# Shaping an antibody against an AsnC/Lrp regulator domain

The target is a protein from TACK group archaea that contains the ligand-binding domain of an AsnC/Lrp transcription regulator. The site spans two helices and their adjoining loops, and the binder is an antibody Fv.

Target sequence: MISVYILGKVGTGDELEVLDTFRDTAQVRKASLTYGTYDLCLETLFETMEELDDFLFNVVRKTPGITDTVTLVAAKTISKDS

Starting antibody: VH: QVQLQESGPGLVKPSETLSLTCTVSGFSIKYFASHWVRQAPGKGLEWLGVIYTEENPYYNTPFTSRLTISVDTSKNQFSLKLSSVTAADTAVYYCARPYPGGAVHWGQGTLVTVSS VL: EIVLTQSPDFQSVTPKEKVTITCRASQSVDYDLHWYQQKPDQSPKLLIKHVSKLESGIPSRFSGSGSGTDFTLTINSLEAEDAATYYCQQRDDYSWTFGQGTKLEIK

Predicted starting complex, target first:
Amino acid sequence: MISVYILGKVGTGDELEVLDTFRDTAQVRKASLTYGTYDLCLETLFETMEELDDFLFNVVRKTPGITDTVTLVAAKTISKDS
Amino acid sequence: QVQLQESGPGLVKPSETLSLTCTVSGFSIKYFASHWVRQAPGKGLEWLGVIYTEENPYYNTPFTSRLTISVDTSKNQFSLKLSSVTAADTAVYYCARPYPGGAVHWGQGTLVTVSS
Amino acid sequence: EIVLTQSPDFQSVTPKEKVTITCRASQSVDYDLHWYQQKPDQSPKLLIKHVSKLESGIPSRFSGSGSGTDFTLTINSLEAEDAATYYCQQRDDYSWTFGQGTKLEIK
């Protein structure tokens, strides 16, 4: 499994629809509206890099109100709880 | 355009298993949740359950012992099986799926009658 | 489990009138409250998302309001084509809940 964080900016008034989109999305484990430079943080899991690319094109880019995304592929992760 | 189409037998005998398939076109099933909803004649909408691709389904409490929802991403289909049916399971069965931006697409519905 | 109770169950109304339908939730549902229209022999059609946001293509005579446990669908100037059953819906992480429905008939 490939763990990926996707950061995005969300247009004013689109916040709840954007959260709703990712609530309904299979690959998204957690979606947060955030303060700071980015407005959205998605925690996602994929089996392959091809699946990640397909998700970015067919879900993220098709979601109204999302702009300026940054994709962070996790290299190593430390988790204190299993 | 995204389209959902329910298919399966319109008549099922009591105590047998009701089996339906929803075929999705115009959008891949692997990204979004897939829901089943039913409506008995003259009654309201009743949510049955949901599946995320390759994950365990979530069922409405009254159906947990009888309902199975499954997905086949290679055919872009998801399915419903309801075991031990009675006349109370006579309803129009809808498949429904969310789409980016908060839209929800519904199939046309298929009537299933439980009768001897 | 959240229960949605609509009022009234049935209403006979005259064209051009303002119609109000209510939905009460058994506990607070924040902004996860939506409205559907279902005409006879048709699939449900989403009207309003997140309490008050009109779905694309829905006429502006429809509006939604409310917060917490009490929500309202308003049709400001009823048209004959608005004869239908209306459902409120709540969504949580996985499940959907529907109200029992409100049937509108046009005189």

Antibody residues carry H: or L: for the heavy or light chain, and target residues have no prefix. Numbering runs sequentially along each chain. Nothing here is measured: structures and binding effects alike are computed predictions.

One helix presents Leu16, Glu17, Asp20 and Arg23 to the light chain. The heavy chain covers its end at Asp24, the loop through Ala26, and Asp54, Asn58 and Val59 on the other helix. Each design modifies the running best, initially the starting antibody, and only changes that improve on it are carried forward.

## Along the acidic helix

H:G101I, in CDR-H3, underperforms in silico. The backbone hydrogen bond to Thr21 survives, and isoleucine adds contact with Glu17 and Pro64. The extra contact does not help, perhaps because the loop needs glycine's flexibility.

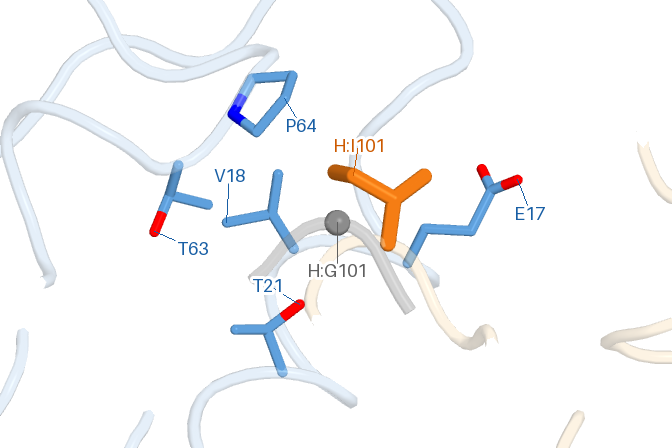
H:G101I near Glu17, Thr21 and Pro64, with the old side chain gray, the new one orange and target residues blue. These views use one predicted model apiece and draw its polar contacts as dashes; the description keeps to bonds found in a majority of the models.

With H:Y52L in CDR-H2, the antibody is predicted to bind more weakly. Tyrosine lies against Asp24, Thr25 and Ala26 and hydrogen-bonds to the Arg23 backbone. Leucine, shorter and without a hydroxyl, reaches only Ala26. The salt bridge from L:Lys49 to Glu17 also goes.

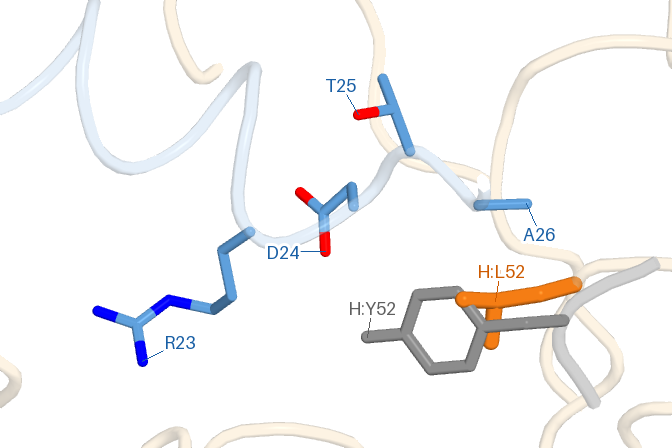
H:Y52L beside the stretch from Arg23 to Ala26.

The CDR-L2 change L:H50A also weakens predicted binding. Histidine rests against Leu16, Glu17 and Asp20, hydrogen-bonding to the last, while alanine merely grazes Leu16. New light-chain contacts with Leu19 and Arg23 apparently fail to compensate.

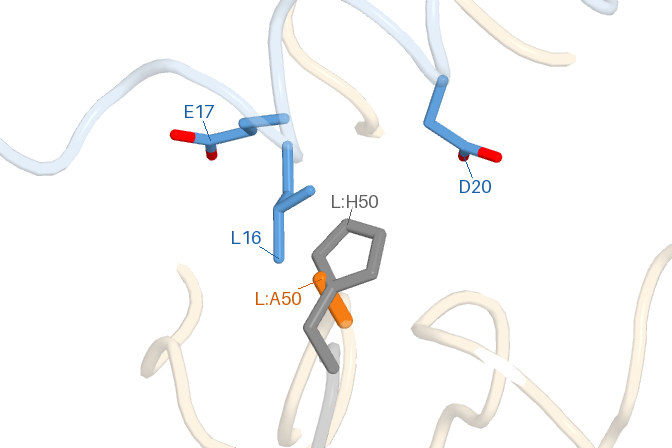
L:H50A facing Leu16, Glu17 and Asp20.

A design pairing H:P100Q in CDR-H3 with L:H50K underperforms in silico. Glutamine sits closer to Thr21, Thr63 and Pro64 than proline does. Lysine forms a salt bridge with Asp20 but gives up histidine's contact with Glu17, and H:Ala33 loses its packing against Asp24. Neither change can be blamed alone.

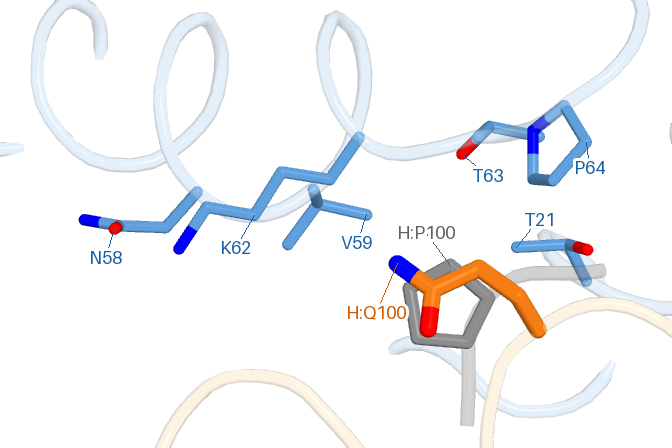
H:P100Q among Thr21, Lys62, Thr63 and Pro64.

## Asp24 and the edges of the site

H:E55W, in CDR-H2, leaves predicted binding about the same. Both side chains only brush Ala26 and Arg29, so the position is probably too peripheral for charge or bulk to matter much.

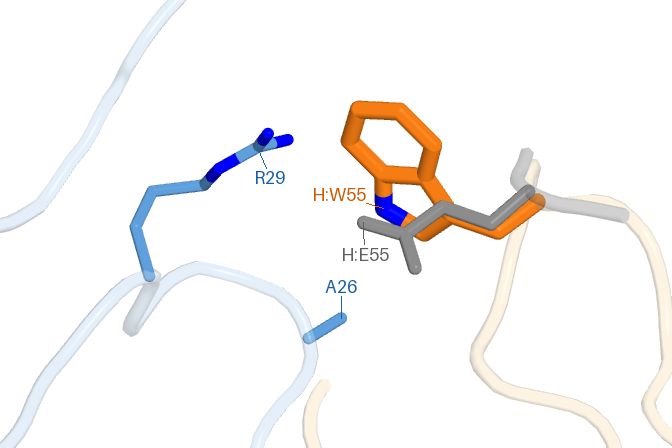
H:E55W near Ala26 and Arg29.

Weaker binding is predicted for H:P98G in CDR-H3. Proline presses against Asp24, which glycine scarcely reaches. Losing the ring may also loosen the loop, and a new backbone hydrogen bond from L:Asp92 to Arg23 does not rescue the design.

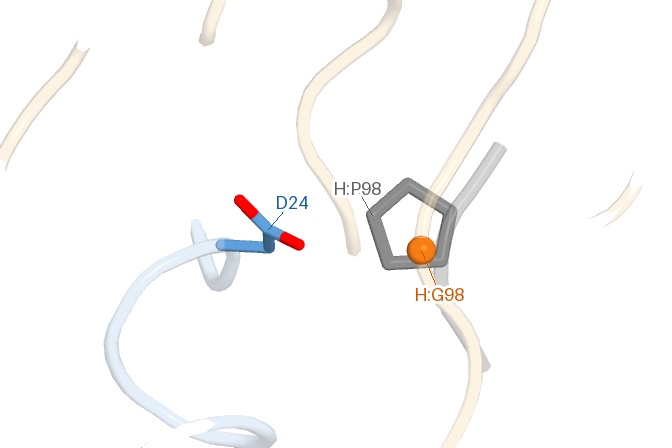
H:P98G next to Asp24.

Together, L:Y31P in CDR-L1 and L:K49R in the framework roughly match the running best in silico. Proline maintains tyrosine's contact with Leu16. Arginine stays against Glu17 without lysine's salt bridge, while L:His50 gains a hydrogen bond to that glutamate, possibly offsetting the loss.

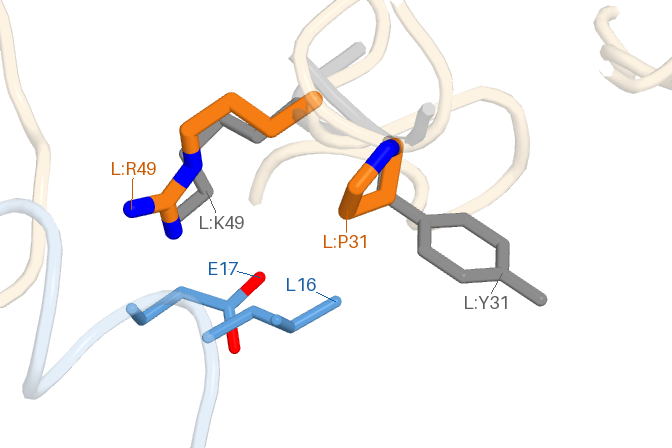
L:Y31P and L:K49R with Leu16 and Glu17.

H:F32V, in CDR-H1, makes little difference to predicted binding. Phenylalanine nestles among Thr21, Asp24, Thr25 and Val59, whereas valine just skims Asp24 and Thr25. The contacts do not explain why this loss is tolerated.

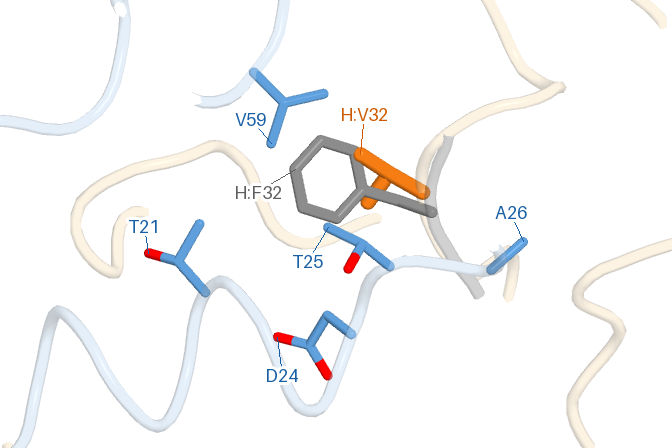
H:F32V amid Thr21, Asp24, Thr25 and Val59.

The H:P98H design is predicted to bind more weakly. Histidine still meets Asp24, but H:Tyr52 loses its hydrogen bond to Arg23 and L:Lys49 its salt bridge to Glu17. With both a smaller and a larger residue falling short, proline's particular shape seems to matter.

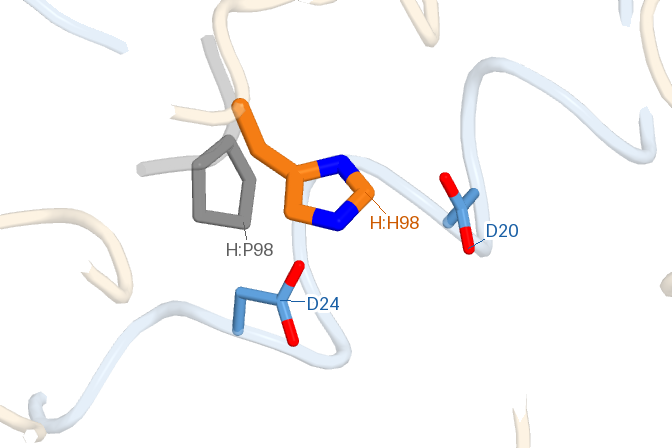
H:P98H near Asp20 and Asp24.

L:Y31F is essentially neutral in silico. Phenylalanine leans on Leu16 as tyrosine and proline do, suggesting that a nonpolar surface suffices here and the hydroxyl is dispensable.

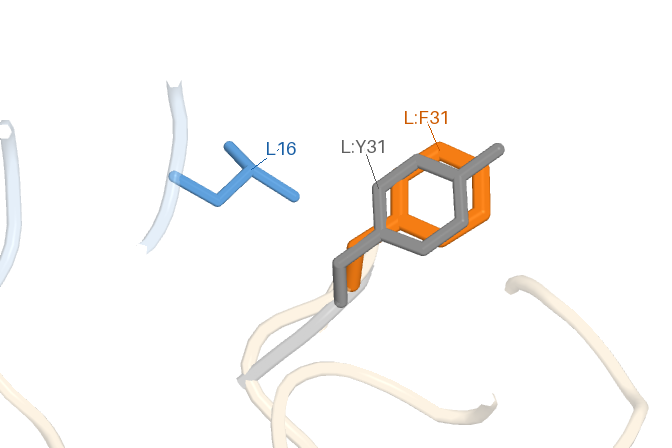
L:Y31F beside Leu16.

## From the helix end into the Ala26 loop

Predicted binding holds steady with H:T53S in CDR-H2. Threonine and serine both make only glancing contact with Ala26, so the missing methyl group probably contributes little.

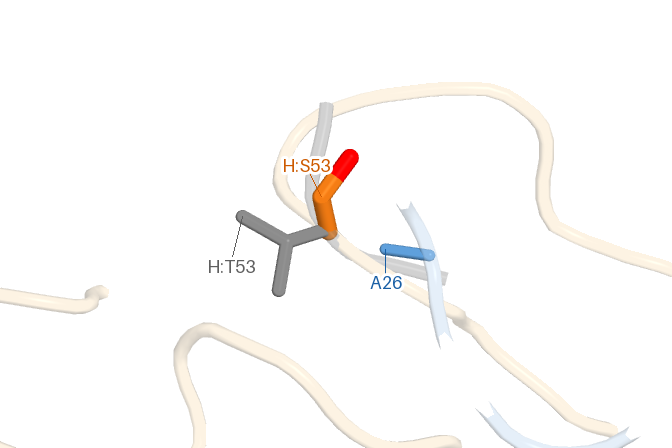
H:T53S near Ala26.

H:A33H, in CDR-H1, underperforms in silico. Like alanine, histidine touches Asp24 and shares a backbone-to-backbone hydrogen bond with it. Elsewhere, H:Phe27 meets Asn58 and L:Asp93 pairs with Arg23, but the bridge from L:Lys49 to Glu17 breaks. The added bulk may shift how the antibody sits.

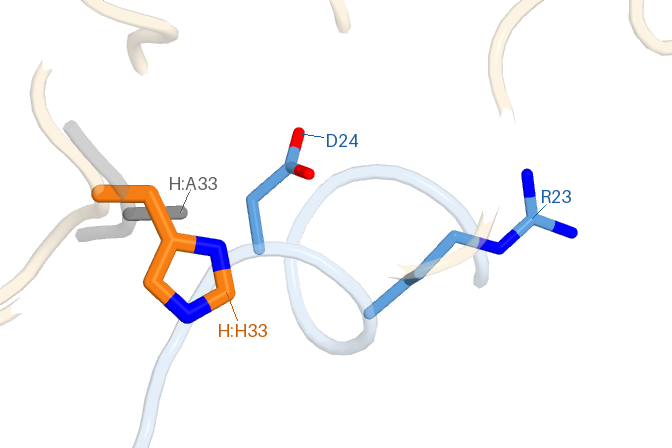
H:A33H alongside Arg23 and Asp24.

A design combining H:T53N and H:E54D in CDR-H2 is predicted to bind more tightly and becomes the running best. Where threonine hardly reaches the target, asparagine's amide hydrogen-bonds to Gln27 and the Ala26 backbone. H:Asp54 settles against Ala26, whereas the glutamate had no lasting contact. These gains appear to outweigh a lost backbone hydrogen bond between H:Tyr31 and Ala26, though the credit belongs to the pair.

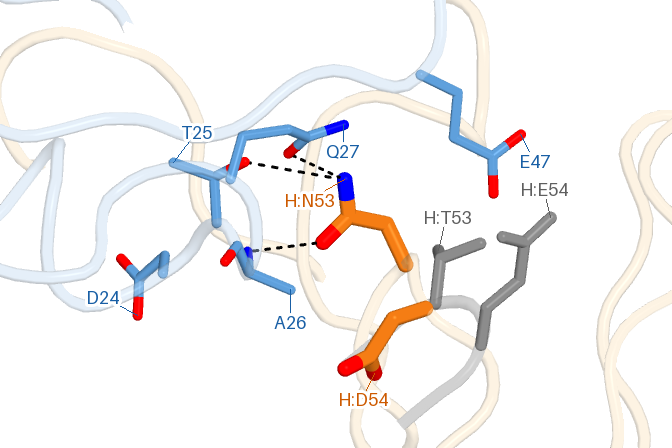
H:T53N and H:E54D beside Thr25, Ala26 and Gln27.

On this new background, H:Y52L underperforms by a wide margin in silico. Leucine holds none of tyrosine's contacts from Arg23 to Ala26. H:Phe32 and H:Pro98 also come away from Asp24, and H:Ala33 loses its backbone bond there, although contacts appear at Thr21 and Glu17. The tyrosine may help seat this whole cluster.

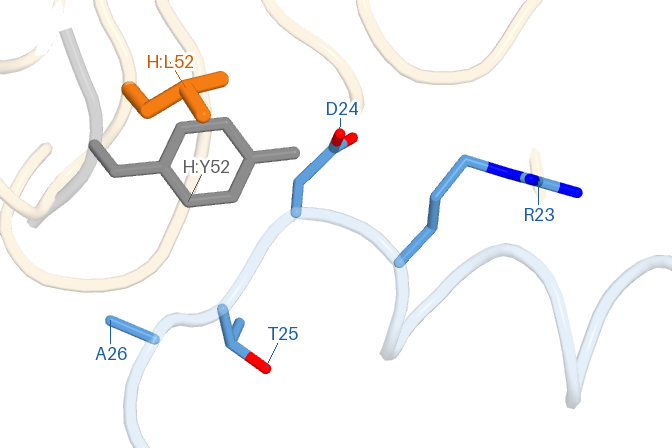
H:Y52L with Arg23, Asp24, Thr25 and Ala26.

H:Y52E is predicted to bind more weakly too. Glutamate retains only a faint touch on Ala26. It lacks the ring's broad face and, when charged, cannot donate a hydrogen bond to the Arg23 backbone, shortcomings it shares with leucine.

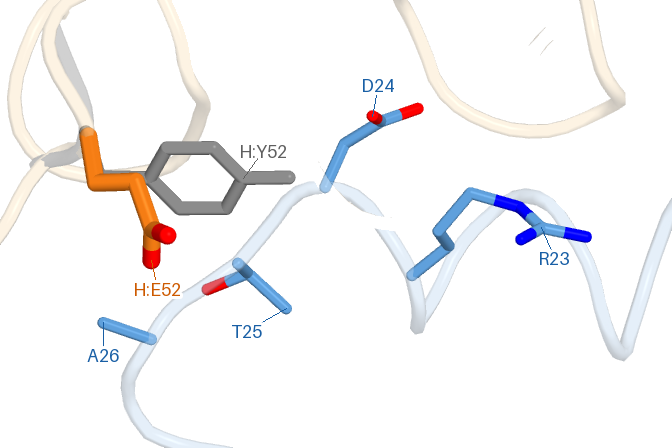
H:Y52E opposite the segment from Arg23 to Ala26.

## At Asp20 and behind the CDR-H1 contacts

L:R91K, in CDR-L3, outperforms the running best in silico and is kept. Both residues form a salt bridge with Asp20, and L:Lys53 loses one with Asp14. The slimmer lysine may fit more easily, but the contacts do not account for the gain.

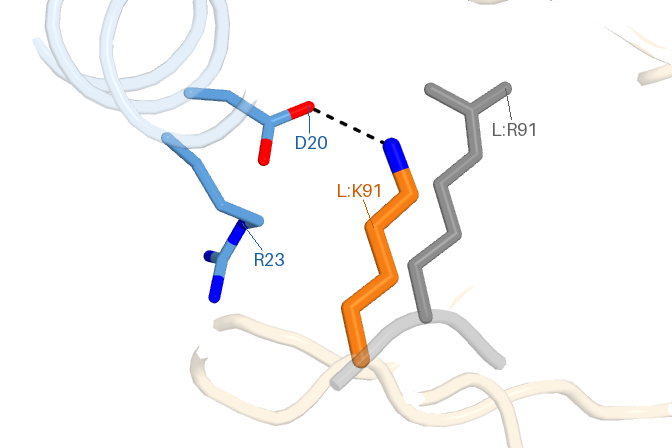
L:R91K near Asp20 and Arg23.

Tighter binding is predicted for H:I29V in CDR-H1, which is also carried forward. Neither isoleucine nor valine makes sustained contact with the target. However, H:Pro100 now rests against Lys62 and Thr63, and L:Lys53 regains its bridge to Asp14, so the effect is presumably indirect.

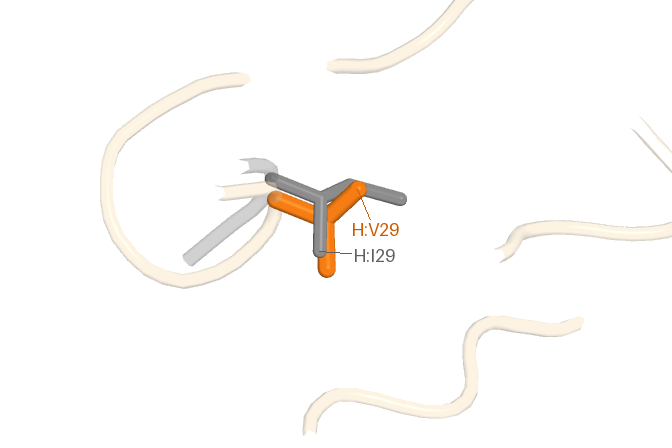
H:I29V, with no target residue close enough to draw.

## The whole interface

The best design carries H:I29V, H:T53N, H:E54D and L:R91K. It far outperforms the starting antibody in silico, and its interface is predicted with confidence.

Best design: VH: QVQLQESGPGLVKPSETLSLTCTVSGFSVKYFASHWVRQAPGKGLEWLGVIYNDENPYYNTPFTSRLTISVDTSKNQFSLKLSSVTAADTAVYYCARPYPGGAVHWGQGTLVTVSS VL: EIVLTQSPDFQSVTPKEKVTITCRASQSVDYDLHWYQQKPDQSPKLLIKHVSKLESGIPSRFSGSGSGTDFTLTINSLEAEDAATYYCQQKDDYSWTFGQGTKLEIK

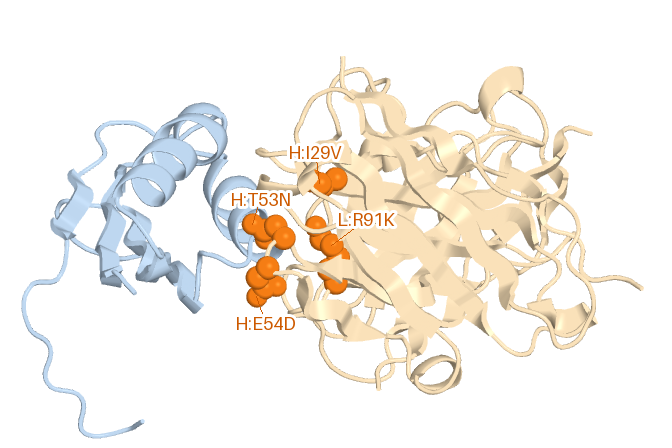
The whole complex, with the target pale blue, the antibody pale orange and the changed side chains as orange spheres.

The predictions favor a close fit around the helix end at Asp24: tyrosine at H:52 for its ring and hydroxyl, proline at H:98 and a small alanine at H:33, with glycine at H:101 beside Thr21. In the adjoining loop, they favor H:Asn53 and H:Asp54 together against Ala26 and Gln27. Behind the interface, valine is preferred to isoleucine at H:29.

Along the acidic helix, the favored design offers lysines at L:49, L:53 and L:91 to Asp14, Glu17 and Asp20 between them, with histidine at L:50 and a nonpolar surface at L:31 for Leu16. H:Lys30 and H:Tyr31 engage the other helix around the target's Asp54, though no design varies them.

The changes to avoid are those that strip the ring from H:Tyr52 or L:His50, replace H:Pro98, or add bulk at H:33 or H:101. At this site, extra contact alone is no guarantee of tighter predicted binding.